A glutamate on one of the target's helices lay at the heart of this site, where the first and third binding loops of a nanobody (CDR1 and CDR3) met. The target was a NIPSNAP domain-containing protein from Bacteroidota, possibly a single domain of it. Every statement about binding here came from a computed assessment of a predicted structure, and nothing was measured.

Target sequence: MKFKIFFLTLLFCCISFSQSNERITTIETVEILYGKEEEAIYYFQNNWKKLRARAIEKEYIHSFQLMKTSFSSETPFHIILVTTYTNKEQYKNREKHFTELIKASGGLKLLNDKKPNELRKSVFSVEGANHLE

Starting nanobody: EVQLVESGGGLVQPGGSLRLSCAASGFTFSDFVMSWVRQAPGKGLEWIGRIWTDGSTDYNPSLKSLVTISRDNSKNTLYLQMNSLRAEDTATYYCARELFSIAFTEYWGQGTTVTVSS

The two are predicted to dock like this:
Amino acid sequence: MKFKIFFLTLLFCCISFSQSNERITTIETVEILYGKEEEAIYYFQNNWKKLRARAIEKEYIHSFQLMKTSFSSETPFHIILVTTYTNKEQYKNREKHFTELIKASGGLKLLNDKKPNELRKSVFSVEGANHLE
Amino acid sequence: EVQLVESGGGLVQPGGSLRLSCAASGFTFSDFVMSWVRQAPGKGLEWIGRIWTDGSTDYNPSLKSLVTISRDNSKNTLYLQMNSLRAEDTATYYCARELFSIAFTEYWGQGTTVTVSS
């Protein structure tokens, strides 16, 4: 004797209506100040990166990248910071969202009590680049 | 265009009080955490404190008894009240918009200079 129960799985295809062409990307380039590599890397790995990981969990951003470069006079920065937002709504609310996450984390984690502005400077940034694909 | 303009500096005697203002434009002021920093002659930047979007504040422990930060979102204005001023409080004072979505704090304008002297 066998009975079959139709199990109705309503799978919402979270169809990414956030199509890739709705994504917005911010790019920052950073020069690490002389002699501050250990403190700067610690800062990015323990603050910037962890904050972005939580932002993904909260669906505040789509993705992030933390990358290191070969510094030169033609590329006068050591670090590239990339944050990709799923859509305009996430982008418009980005400061509110990161403010919430920073306050919830209890603040910055510093190596040797070095604050971010003692470790690096911004070289250039691209705010709100649109995706063509 | 984002602008922050500090005002209210001047000469004050030791033990005196002063209120600094920071007029903000070009952004939704109420959405941002704001801070005050200062730079004494020949010294680096010293963080004074911040005010969160909900009005709560954090202060540099060494200055906490001397300063009060407030904001008026209807006037897009940040305030720094300083009391019991000393010669070592002589500095240029800057307001700043904190940006947690990017890797730096923005300091705007030339600041306003406070001189504490008899």

Residues were numbered sequentially along each chain, without an antibody scheme. In the starting model, that glutamate, Glu95, touched the binder's Phe32, Leu99, Phe100 and Ser101. CDR2 sat further along the helix, around target Lys103, while binder residues 102 to 104 faced the target's strands.

Round 1 made the change F104L in CDR3, which was predicted to be damaging. The binder's Phe104 had rested against target Ser122, and with leucine the nanobody could not be placed reliably. The broad ring may have covered this strand surface better than a branched side chain could.

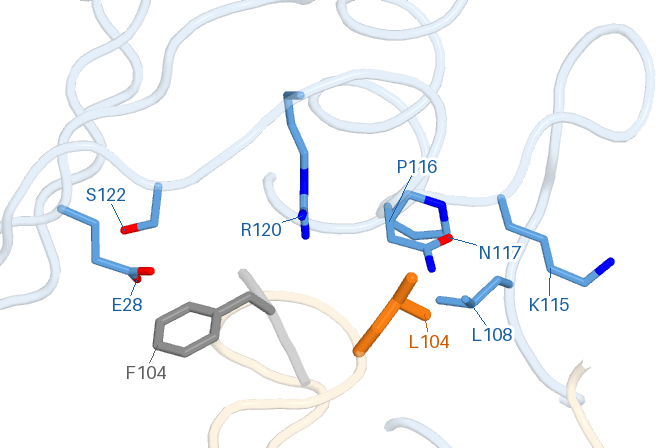
F104L laid onto the earlier pose, with the old side chain in gray, the new one in orange and target residues, including Arg120 and Ser122, in blue. Throughout, dashed lines are the polar contacts of just the one model drawn; the description keeps to bonds found in a majority of the models.

With W52S in round 2, the modelled interface deteriorated. Trp52 in CDR2 had lain across target Thr99, Ile102 and Lys103, and the variant found no dependable binding position. Serine was probably unable to cover the nonpolar parts of these helix side chains.

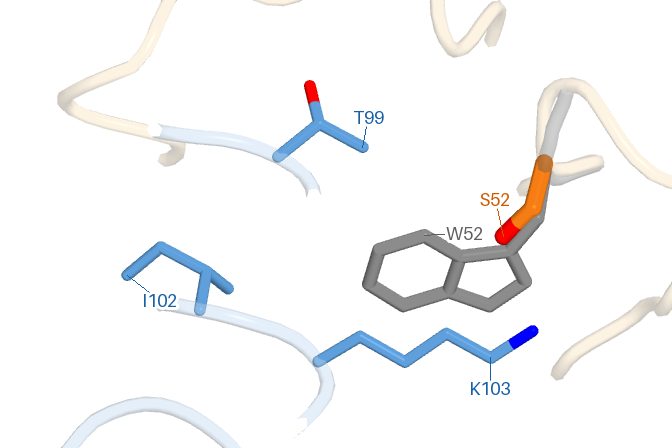
W52S overlaid on the earlier pose, beside target Thr99, Ile102 and Lys103.

Round 3 tried S56W, also in CDR2, and it was expected to hurt. The serine had hydrogen-bonded to target Lys103, whereas the new complex was too uncertain to read. Either the loss of the hydroxyl or crowding by the indole could have been responsible.

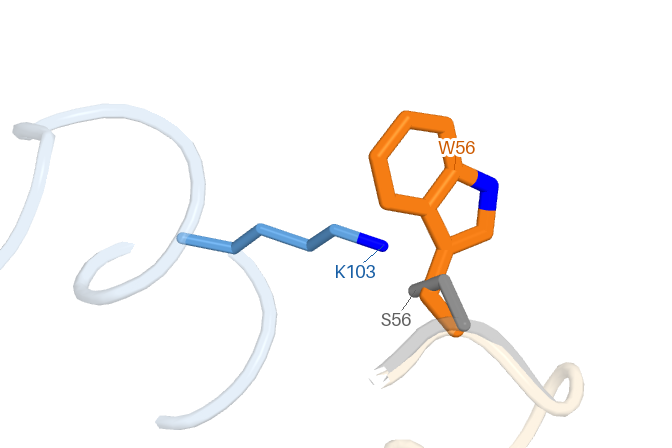
S56W overlaid on the earlier pose, beside target Lys103.

The pair W52K+F100L, in round 4, was predicted to be harmful. The binder's Trp52 and Phe100 had both leaned on target Thr99 and Ile102, and Phe100 also met target Phe98. No convincing arrangement emerged without the two rings, although the leucine's share of the harm could not be separated.

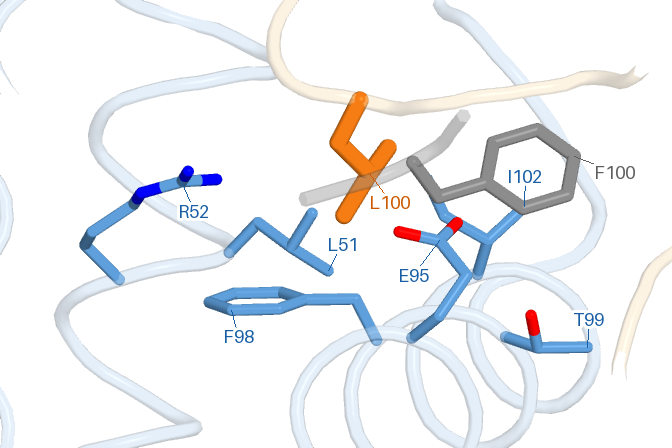
F100L overlaid on the earlier pose, near target Glu95, Phe98, Thr99 and Ile102.

Round 5 combined S101M+A103Y in CDR3, and the modelled interface deteriorated. Binder Ser101 had hydrogen-bonded to target Arg52 and Glu95 through backbone contacts, and to Glu95 through its hydroxyl. Binder Ala103 had made backbone bonds to target Glu28 and Arg120. The variant's placement was unresolved, perhaps because the loop lacked room for larger side chains.

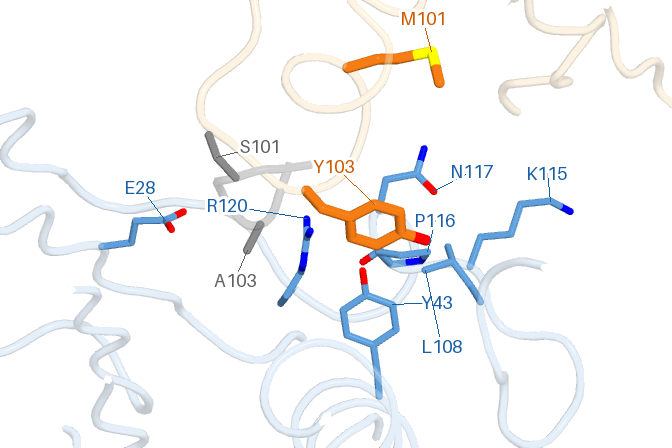
S101M+A103Y overlaid on the earlier pose, with target Glu28, Tyr43 and Arg120.

S101D alone, in round 6, was predicted to be damaging. The serine had been tucked against target Arg94 and Phe98, and the aspartate variant gave no trustworthy contacts. A plausible reason was that a hydroxyl donating a hydrogen bond to target Glu95 had become a larger group that would repel it.

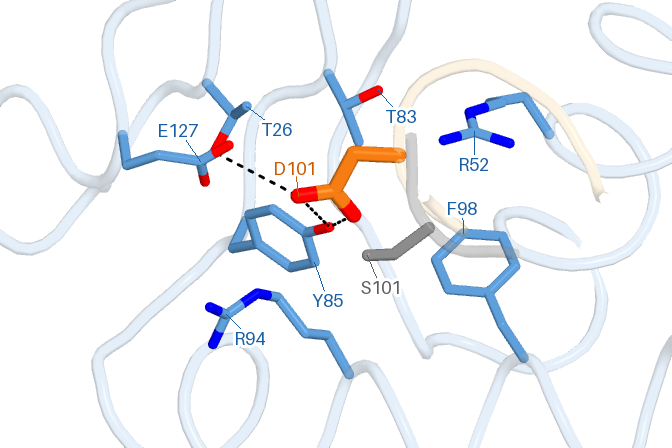
S101D among target Arg52, Tyr85, Arg94 and Phe98.

Round 7 brought F32N+S101F, which was expected to hurt. Phe32 in CDR1 had pressed against target Glu95, the partner of the binder's Ser101 hydroxyl, so both changes removed side chains that engaged this glutamate. The binding mode became uncertain, and neither change could be blamed alone.

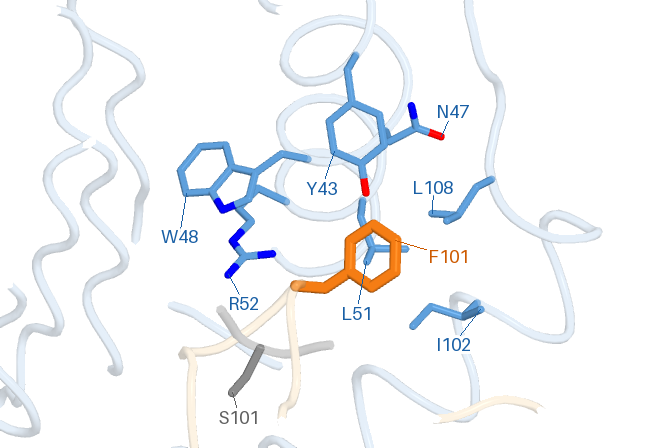
S101F with target Tyr43, Trp48, Leu51 and Arg52.

With L99V+A103G in round 8, the modelled interface improved. The binder's Val99 only grazed target Glu95, against which leucine had packed. Binder Gly103 made a backbone hydrogen bond to target Tyr43 in place of those to Glu28 and Arg120, and binder Phe104 left target Ser122. These contacts did not readily explain the gain, though glycine may have let the loop relax. Both changes were carried forward as the working design.

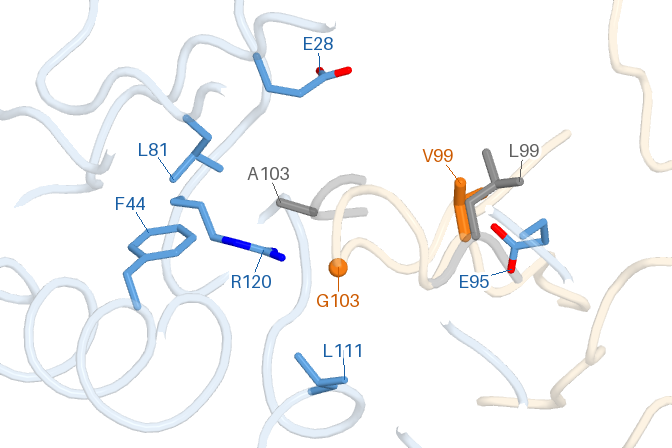
L99V+A103G with target Glu28, Phe44, Leu81, Glu95 and Arg120.

Round 9 added D31Y+W52F and was predicted to be very harmful. In CDR1, Asp31 had brushed target Glu95, while tyrosine found no lasting partner. In CDR2, phenylalanine kept target Thr99 and Lys103 but no longer reached target Ile102. The smaller ring may have been costly, but it was not tested by itself.

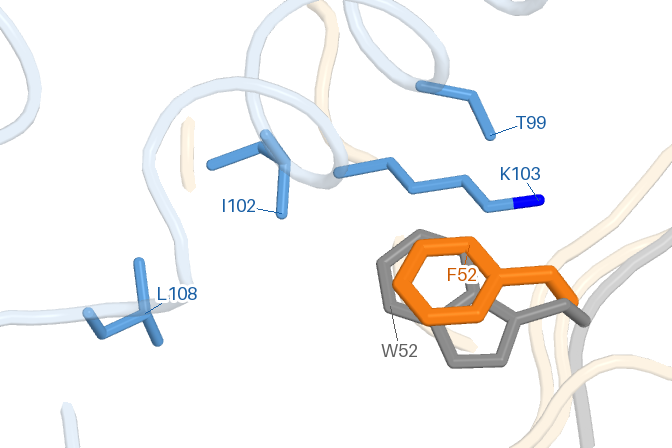
W52F beside target Thr99, Ile102, Lys103 and Leu108.

In round 10, I102K in CDR3 was predicted to be strongly advantageous. The lysine packed against target Glu28 as isoleucine had, and added a salt bridge to target Glu127. Binder Phe104 also regained target Ser122. A long carbon chain with a positive tip appeared well suited to this acidic patch, and I102K joined L99V+A103G in the working design.

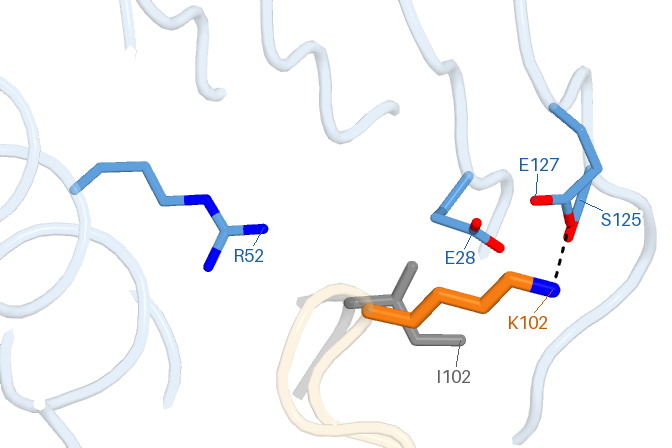
I102K with target Glu28, Arg52, Ser125 and Glu127.

Round 11 tested G103S, and the modelled interface deteriorated. In the working design, the backbone of Gly103 now bonded to target Arg120. Serine kept that bond and added backbone and side-chain bonds to target Glu28, so the contacts alone did not account for the result. The loop may have preferred a conformation that glycine adopted more easily.

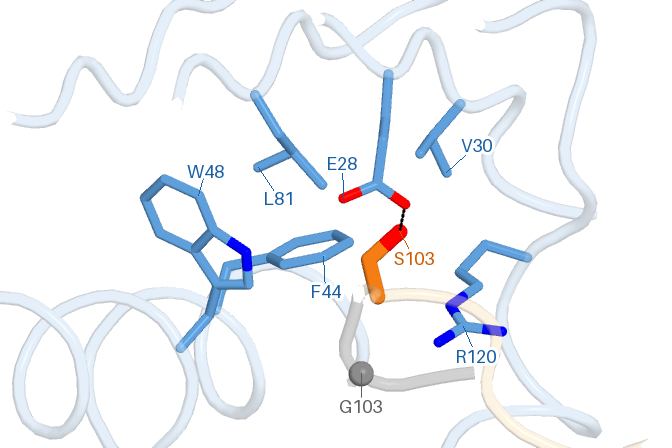
G103S near target Glu28, Val30, Leu81 and Arg120.

F100E+S101Y followed in round 12 and was expected to hurt badly. Binder Phe100 had nestled against target Phe98, Thr99 and Ile102, next to the hydrogen bonds of binder Ser101, and the variant had no credible docked position. A charge on that largely nonpolar patch and extra bulk beside it could each have contributed.

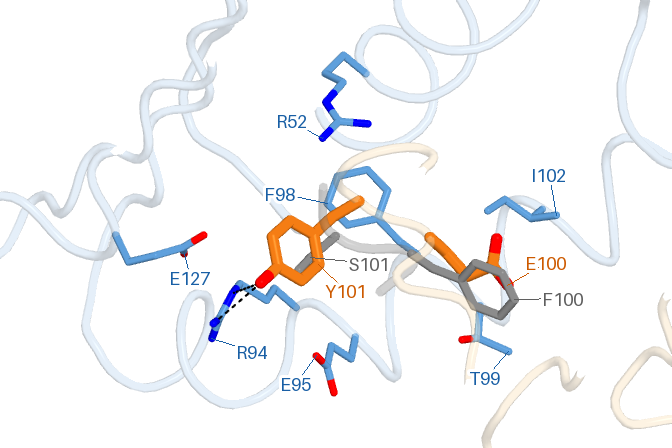
F100E+S101Y with target Arg52, Glu95, Phe98, Thr99 and Ile102.

Round 13, W52E, was predicted to be severely damaging. The model no longer settled on a clear complex once the indole was removed from target Thr99, Ile102 and Lys103. Glutamate could in principle have paired with that lysine, but, as with serine, the loss of a broad packing surface seemed to matter most.

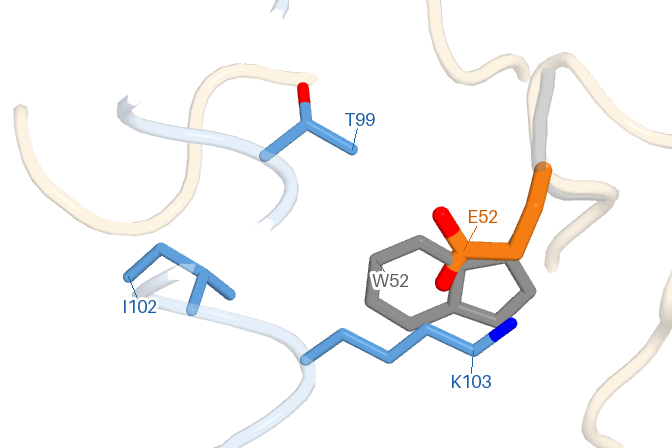
W52E overlaid on the earlier pose, beside target Thr99, Ile102 and Lys103.

Under V99T+S101Y in round 14, the modelled interface deteriorated sharply. Threonine, like valine, scarcely reached target Glu95. Tyrosine retained the serine's backbone bonds and packing, but its hydroxyl bonded to target Glu127 instead of Glu95, and binder Gly103 gained a backbone bond to target Tyr43. The new bonds may have been a poor exchange for the old one, although the threonine could also have played a part.

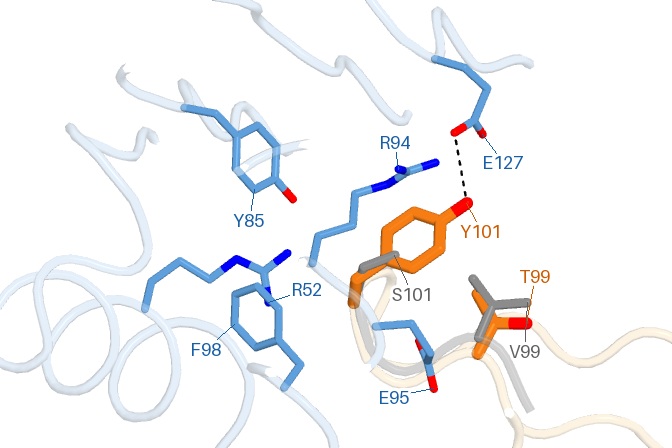
V99T+S101Y among target Arg52, Arg94, Glu95, Phe98 and Glu127.

Round 15 paired E98D+G103S in CDR3 and was predicted to be highly harmful. Binder residue 98 stayed at the fringe of target Glu95, while Ser103 bonded to target Glu28 and Arg120 through both backbone and side chain. The nanobody shifted, bringing its Trp47 onto target Lys115 and its Trp108 onto target Asn117, and pulling its Phe104 off target Val30, Arg120 and Ser122. The lost strand packing may have outweighed the additions.

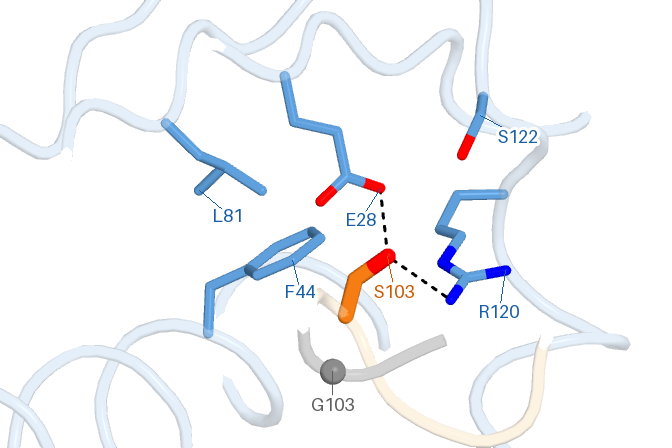
G103S with target Glu28, Phe44, Leu81, Arg120 and Ser122.

V99D+S101E, in round 16, was expected to hurt greatly. Where valine had made only slight contact, binder Asp99 put a negative charge close to target Glu95. Binder Glu101 gained a salt bridge to target Arg52 and a hydrogen bond to target Tyr85, but gave up the side-chain bond to Glu95. Binder Gly103 also lost its bond to target Arg120. Repulsion near Glu95 was a plausible contributor, though neither change was isolated.

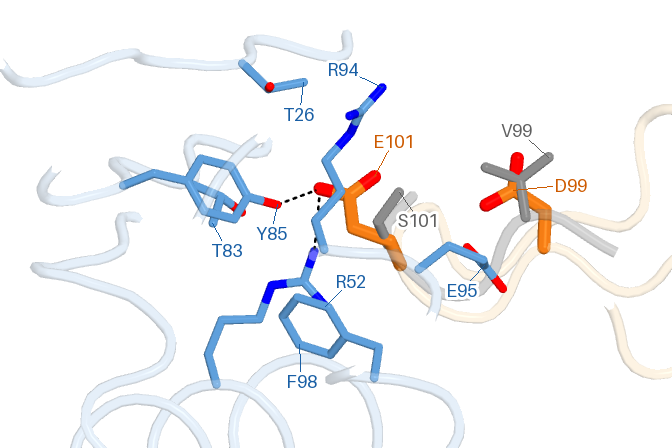
V99D+S101E among target Arg52, Tyr85, Arg94, Glu95 and Phe98.

The best design overall carried L99V+I102K+A103G. Its modelled interface was greatly improved over the start, and was predicted with moderate confidence.

Final nanobody: EVQLVESGGGLVQPGGSLRLSCAASGFTFSDFVMSWVRQAPGKGLEWIGRIWTDGSTDYNPSLKSLVTISRDNSKNTLYLQMNSLRAEDTATYYCAREVFSKGFTEYWGQGTTVTVSS

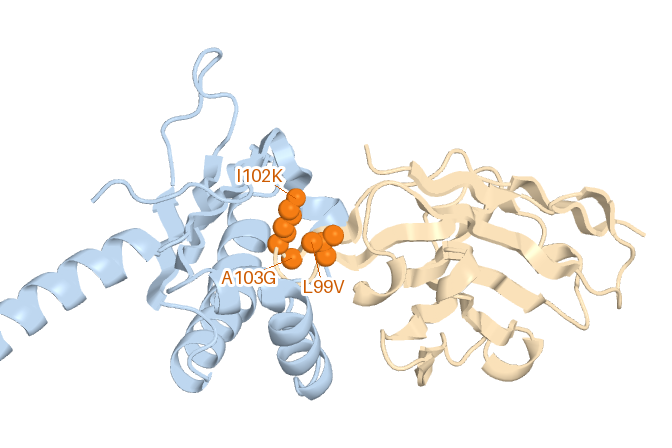
The whole final complex, with the target in pale blue, the binder in pale orange and the changes L99V+I102K+A103G as orange spheres.

Taken together, the predictions favored aromatic side chains against the target's helix: the binder's Trp52 and Phe100 over the stretch from target Phe98 to Lys103, with binder Asp54 and Ser56 as polar partners for that lysine. At binder position 101 they favored a small serine able to bond to target Glu95, which the binder's Phe32 also touched. On the strand side, they favored a lysine at binder position 102 reaching target Glu127, glycine at 103, and a phenylalanine at 104 lying on target Val30, Arg120 and Ser122. Valine at binder position 99 arrived together with the glycine, so its own value remained unknown.

The predictions disfavored smaller or charged replacements for the aromatic rings, bulk at binder position 56, and larger or acidic side chains at 101, although several of these were seen only in pairs. Extra hydrogen bonds were no guarantee of a better modelled interface. The clearest gain from a single change came from adding a complementary charge while keeping the existing packing.